# A nanobody against a Burkholderiales surface antigen domain, mutation by mutation

## The starting design

The starting design is a nanobody directed at a surface antigen domain-containing protein from Burkholderiales. All structures and changes in binding described here are predictions, not measurements.

Target: MKRFLTIMVLLGGVATSVQAQSNLRFLQNTPISKFKGADTELLTKALNQALDTGEDGTPVTWKNNDTGSSGSITPSKDPEGRSNCRKALVKNRHQKLYNATEAVFCKANDKWKLVSN

Starting nanobody: QVQLVESGGGLVQAGGSLRLACIASGRSVSGDAMAWFRQAPGKEREFVAAISANGLTTYYGESVKGRFTISRDNAKNTVYLQMNRLKPEDTAVYFCAADFLGGGNPADPDEYDFWGQGTQVTVSS

Here is the predicted structure of the unmutated complex.
């Protein structure tokens, strides 16, 4: 299962300003930490569009000029060949912060649900 | 995030051919749309060619259409520009560029997040 690599060292007791700064610096390097509600809505719409009707290998993009956030979803065939599932390459960008991950979604009850990433 | 390094430039006589390569490192670019741009002294940067992330769609500037061919080899993380029937007007620094999201206007340099340093191509009469 593939995840965003998030390393946060939480020590029992009080975190020092140096440790807090290191943890915040790691979070500052991810686009998702900068997304607002409107960005999340655009992402969700693009994800559903890509999974429902998107052509394999063709990115579906979204952009919010107000926030400087953008992304793309590129659908492809499920690696296990399940007919109700698709793989997605999910890319997020916020200004100069970039992230890409692959995830598999399967449709249940008319909704796409994450089953691995 | 990704470094792009161009090679294959040089001096060539008009009518000749060159093949440029753009080698990517730091991550795979197989999911990026890729392009070549060029800039001659005193001119604005000009779109040359682009190739979609899946490699199925190519785009060319009018001045190079029919003479240049863009291609990619994702196993080598490399993009090529085959340049045939070169003219003195093709003299420029050629830049490789990557569009991280892959869905933008291929001719718009603002769609490209990462750029190489460029390689000089000089076409003599």
């Amino acid at each position: 299962m593939k995840r965003f690599l998030t390393i946060m060292v939480l020590l029992g007791g009080v975190a020092t300003s140096v440790q807090a700064q290191s943890n915040l610096r790691f979070l500052q390097n991810t686009p998702i930490s900068k997304f607002k509600g409107a960005d999340t809505e655009l992402l969700t719409k693009a994800l559903n569009q890509a999974l429902d009707t998107g052509e394999d290998g063709t990115p579906v993009t979204w952009k919010n000029n107000d926030t400087g956030s953008s992304g793309s979803i590129t659908p492809s065939k499920d690696p296990e060949g399940r007919s109700n599932c698709r793989k997605a390459l999910v890319k997020n960008r916020h200004q100069k912060l970039y992230n890409a991950t692959e995830a598999v979604f399967c449709k249940a009850n008319d909704k796409w649900k994450l089953v691995s990433n | 995030q990704v470094q792009l390094v161009e090679s294959g430039g040089g001096l060539v006589q008009a009518g000749g051919s060159l093949r440029l390569a753009c080698i990517a490192s730091g991550r795979s670019v197989s999911g990026d749309a890729m392009a070549w741009f060029r800039q001659a002294p005193g001119k604005e940067r000009e779109f040359v060619a682009a190739i979609s992330a899946n490699g199925l769609t190519t785009y060319y500037g009018e001045s190079v259409k029919g003479r240049f061919t863009i291609s990619r080899d994702n196993a080598k993380n490399t993009v090529y520009l085959q340049m045939n029937r070169l003219k003195p007007e093709d003299t420029a620094v050629y830049f490789c560029a990557a569009d991280f999201l892959g869905g933008g206007n291929p001719a718009d340099p603002d769609e490209y997040d990462f750029w190489g340093q460029g390689t000089q191509v000089t076409v003599s009469s």

Residues are numbered sequentially along each chain, not by an antibody convention.

The binder lies mainly against the target's strands. In CDR1, Asp32 forms a salt bridge with target Lys91, the Gly31 backbone hydrogen-bonds to that lysine, and Arg27 brings a like charge near it. In CDR2, Asn54 hydrogen-bonds to the backbone of target Gly57.

In CDR3, Phe100 rests against target Lys91, Tyr98, Asn99 and Ala100, while Leu101 covers target Ser70 to Ser72, Lys91 and Arg93. Binder Asp113 pairs with Arg93 and, along with binder Phe114, contacts Tyr98. Each new design is built on the best so far, the working design.

## Lysine in place of Gly102

With lysine in place of binder Gly102, the target is predicted to be engaged far worse than by the starting design. The glycine only grazes target Pro59, and the mutant has no reliable docked structure. A long, positive side chain may be unwelcome near a surface that already carries Lys91.

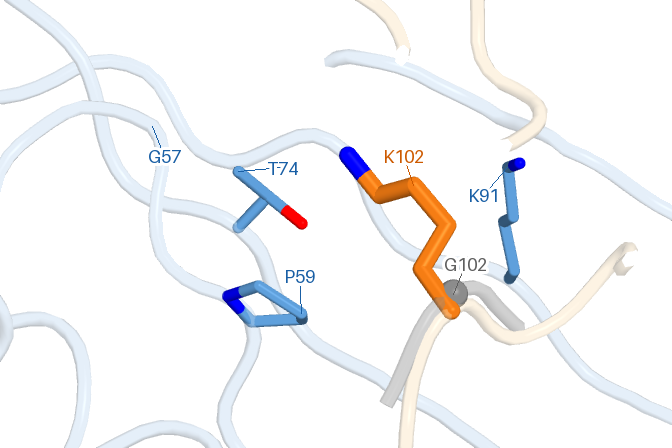
Lysine in place of Gly102 near target Pro59 and Lys91, with the old side chain gray, the new one orange and target residues blue. The close-ups each come from a single predicted structure, whose polar contacts are dashed; the description keeps to bonds found in a majority of the models.

## Serine in place of Gly31, asparagine in place of Thr57

Given serine in place of Gly31 and asparagine in place of Thr57, this design is expected to surpass the starting one in binding. Ser31 keeps the backbone hydrogen bond to target Lys91 and adds another, as its small hydroxyl side chain allows. Binder position 57 makes no lasting contact either way, and Phe100 slips off target Ala100. The added bond is a plausible cause, though the mutations are not separated. Both enter the working design.

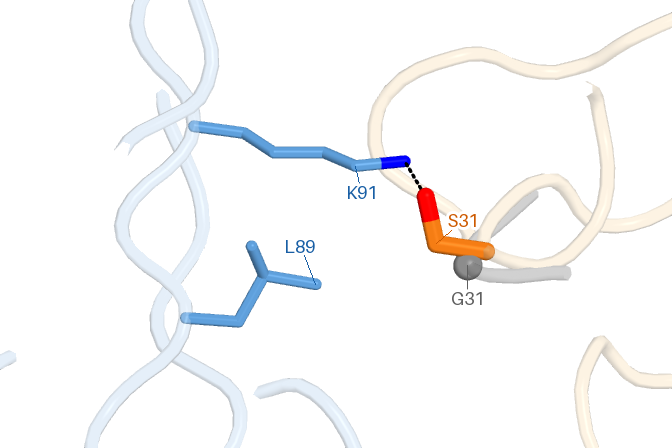
Serine in place of Gly31, with target Leu89 and Lys91.

## Proline in place of Leu101

If proline is introduced in place of Leu101, the predicted verdict is severe impairment. The leucine lies over target Ser70, Gly71, Ser72 and Lys91, with a backbone hydrogen bond to Ser72. Proline lacks both its reach and its amide hydrogen, which may be why no convincing complex emerges.

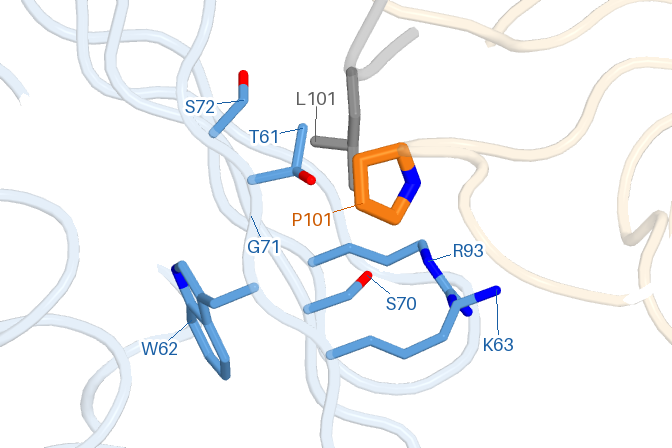
Proline in place of Leu101, with target Ser70 to Ser72 and Arg93.

## Serine in place of Gly103, methionine in place of Asp113

Serine in place of Gly103 and methionine in place of Asp113, both in CDR3, greatly weaken predicted binding and leave the docking uncertain. Uncharged methionine cannot keep the salt bridge to target Arg93. Serine adds bulk where glycine brushes target Pro59 and Thr61. Either could be responsible.

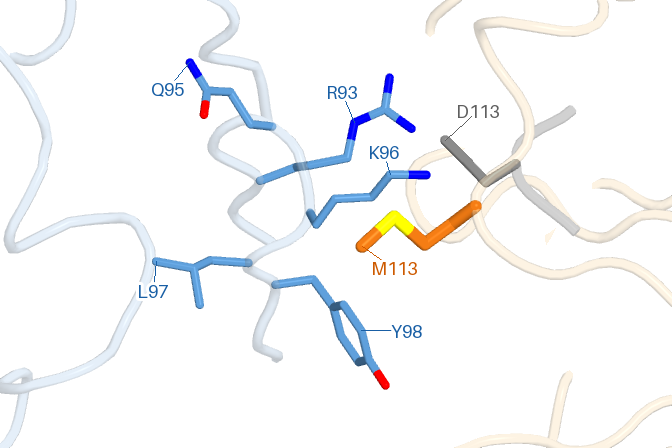
Methionine in place of Asp113, with target Arg93 and Tyr98.

## Glutamate in place of Asp113

The design with glutamate in place of Asp113 is predicted to bind worse than the working design. Both acids pair with target Arg93 and rest against Tyr98, so the contacts do not explain the loss. Perhaps the longer side chain makes the same bridge less comfortably.

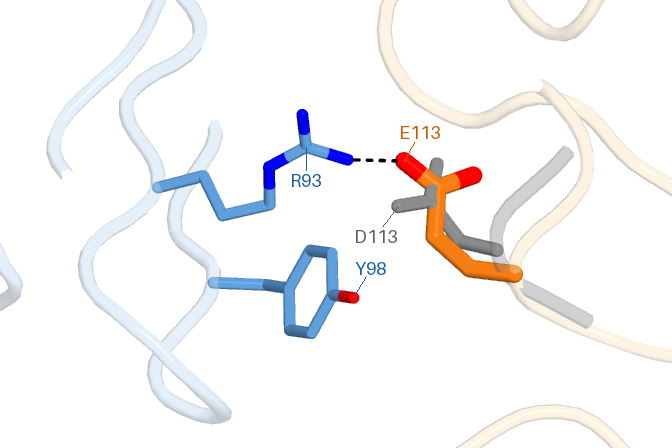
Glutamate in place of Asp113, with target Arg93 and Tyr98.

## Proline in place of Gly102, asparagine in place of Asp113

With proline in place of Gly102 and asparagine in place of Asp113, computed binding is far poorer, and the binder cannot be placed with confidence. Asparagine has aspartate's shape but no charge to offer target Arg93. Proline restricts the backbone beside target Pro59. Their effects cannot be told apart.

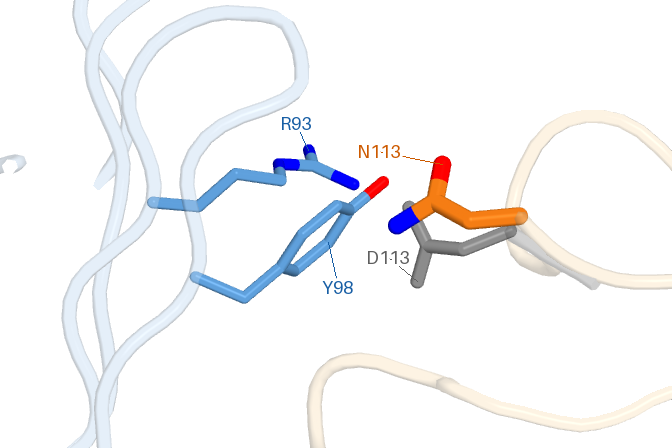
Asparagine in place of Asp113, laid onto the earlier design's pose, with target Arg93 and Tyr98.

## Glutamine in place of Ser31

Given glutamine in place of Ser31, the design is expected to fall far short of the working design. Glutamine reaches target Leu89 and keeps the backbone bond to Lys91, but the second hydrogen bond goes, as does binder Leu101's packing on that lysine. The longer side chain seems to unsettle the fit around Lys91.

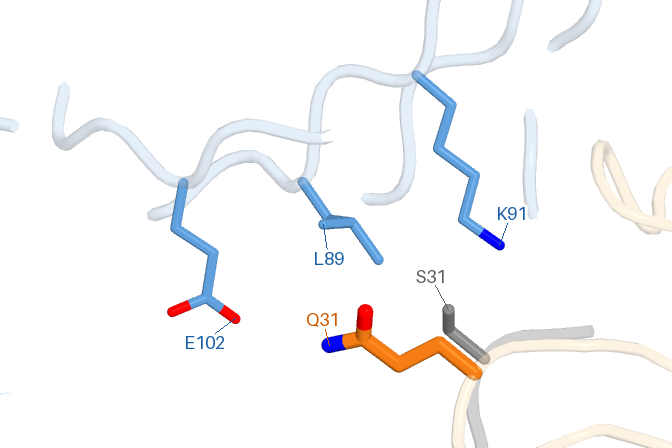
Glutamine in place of Ser31, with target Leu89, Lys91 and Glu102.

## Glycine in place of Ser31, aspartate in place of Ala107, glutamate in place of Pro109

If glycine in place of Ser31, aspartate in place of Ala107 and glutamate in place of Pro109 are introduced together, the forecast is impaired binding. Glycine retains only the backbone bond to target Lys91, and binder Leu101 again loses touch with that residue. Positions 107 and 109 stay out of steady contact. This fits a useful role for the serine, although the new acids could act indirectly.

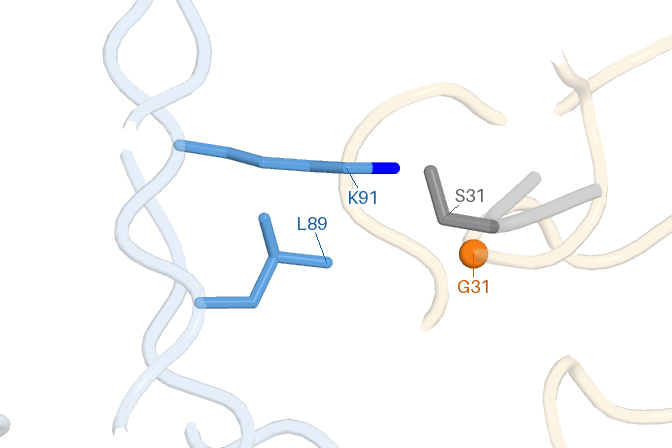
Glycine in place of Ser31, with target Leu89 and Lys91.

## Serine in place of Leu101, arginine in place of Gly103

Serine in place of Leu101 and arginine in place of Gly103 sharply weaken predicted binding, and no dependable binding mode is found. Serine is probably too small and polar to cover the target's Ser70 to Ser72 stretch. Arginine may also crowd target Pro59 and Thr61.

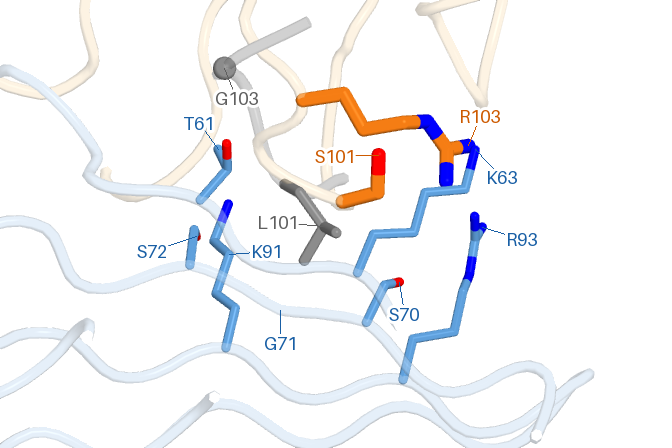
Serine in place of Leu101 and arginine in place of Gly103, with target Thr61, Ser70 to Ser72 and Lys91.

## Glutamate in place of Ser31, isoleucine in place of Phe100

The design with glutamate in place of Ser31 and isoleucine in place of Phe100 is modelled as binding much worse, without a trustworthy pose. Isoleucine removes the flat ring that lies against target Lys91 and Tyr98. Glutamate could in principle pair with the lysine, but it is as long as the glutamine that fares poorly there.

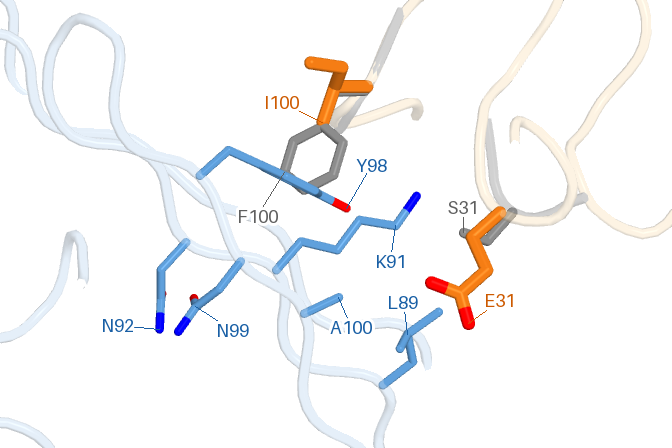
Isoleucine in place of Phe100 and glutamate in place of Ser31, with target Leu89, Lys91 and Tyr98.

## Isoleucine in place of Asn54, glutamine in place of Gly103

With isoleucine in place of Asn54 and glutamine in place of Gly103, the target is predicted to be held far less well, in no clear orientation. Both original residues make only light contact, Asn54 with target Gly57 and Gly103 with target Pro59 and Thr61. Lost polarity at the first, or lost room and flexibility at the second, might explain it.

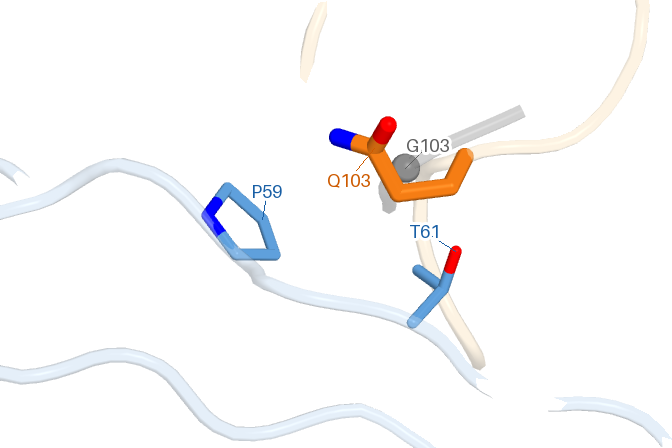
Glutamine in place of Gly103, with target Pro59 and Thr61.

## Serine in place of Leu101, glutamate in place of Asp113

Given serine in place of Leu101 and glutamate in place of Asp113, expected binding falls far below the working design's, and the docking is unresolved. Glutamate alone costs less and still reaches target Arg93. The further damage therefore probably comes from losing the leucine's packing around target Gly71.

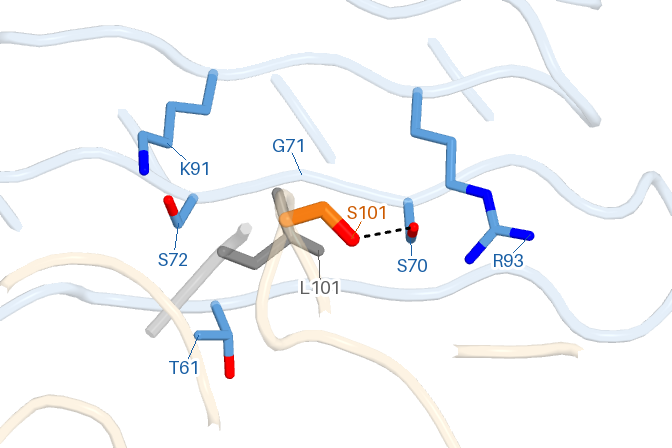
Serine in place of Leu101, with target Ser70 to Ser72, Lys91 and Arg93.

## Arginine in place of Leu56

If arginine is introduced in place of binder Leu56, the predicted verdict is improvement. This CDR2 leucine has no stable contact. Arginine forms a salt bridge with target Glu55 and hydrogen-bonds to the backbone of target Asp56. A long, positive side chain appears well matched to this acidic loop, and it joins the working design.

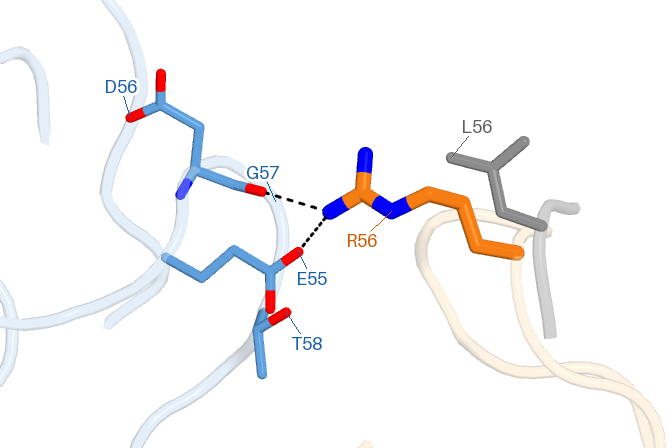
Arginine in place of Leu56, with target Glu55 to Thr58.

## Aspartate in place of Gly102, proline in place of Ala107, serine in place of Asp110

Aspartate in place of Gly102, proline in place of Ala107 and serine in place of Asp110 together strengthen predicted binding. Asp102 settles against target Pro59, which glycine only skims. There is thus room for a side chain, and the earlier lysine may suffer from its length or charge. Positions 107 and 110 make no persistent contact but could shape CDR3, so the credit is uncertain. All three are carried forward.

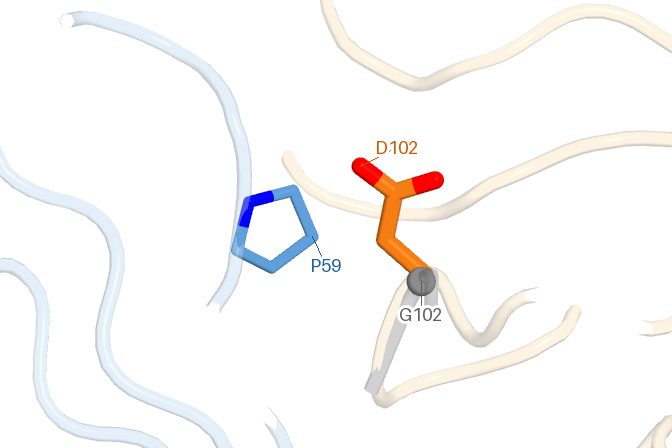
Aspartate in place of Gly102, with target Pro59.

## Leucine in place of Arg56, isoleucine in place of Leu101

The design with leucine in place of Arg56 and isoleucine in place of Leu101 is predicted to bind far worse. Leu56 gives up the bonds to target Glu55, Asp56 and Thr58, the last of which the working design has since acquired. Ile101, branched nearer the backbone, touches target Gly71, Lys91 and Arg93 but loses Ser70 and Ser72, including the backbone hydrogen bond. A new salt bridge from binder Glu111 to target Lys63 apparently cannot compensate.

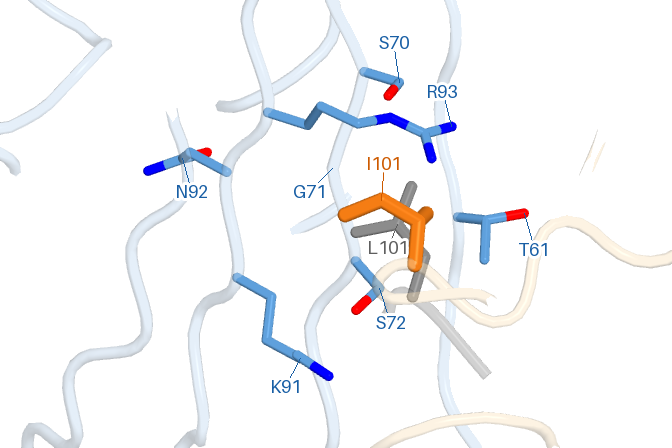
Isoleucine in place of Leu101, with target Ser70 to Ser72, Lys91 and Arg93.

## The final design

The best design carries Ser31, Arg56, Asn57, Asp102, Pro107 and Ser110. It is predicted to bind far better than the starting design, with a confidently modelled interface.

Final nanobody: QVQLVESGGGLVQAGGSLRLACIASGRSVSSDAMAWFRQAPGKEREFVAAISANGRNTYYGESVKGRFTISRDNAKNTVYLQMNRLKPEDTAVYFCAADFLDGGNPPDPSEYDFWGQGTQVTVSS

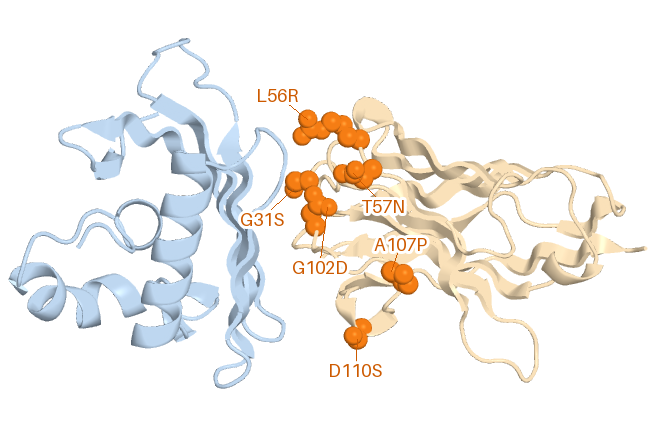
The final complex, with the target pale blue, the binder pale orange and side chains that differ from the start as orange spheres.

## What this target wants from a binder

The predictions favor surrounding target Lys91 with a small hydrogen-bonding serine at binder position 31, an acid at 32 and an aromatic ring at 100. They favor leucine at 101, lying across target Ser70 to Ser72, and aspartate at 113 for target Arg93, with Phe114 against target Tyr98. At the edge, arginine at 56 suits the target's acidic loop, Asn54 reaches target Gly57, and aspartate at 102 fits against target Pro59.

They disfavor long side chains at binder position 31, lysine at 102, and every replacement tried for Leu101 or Asp113, even close relatives. Gly103 and Phe100 also look safer left alone, though they are only ever changed alongside other residues.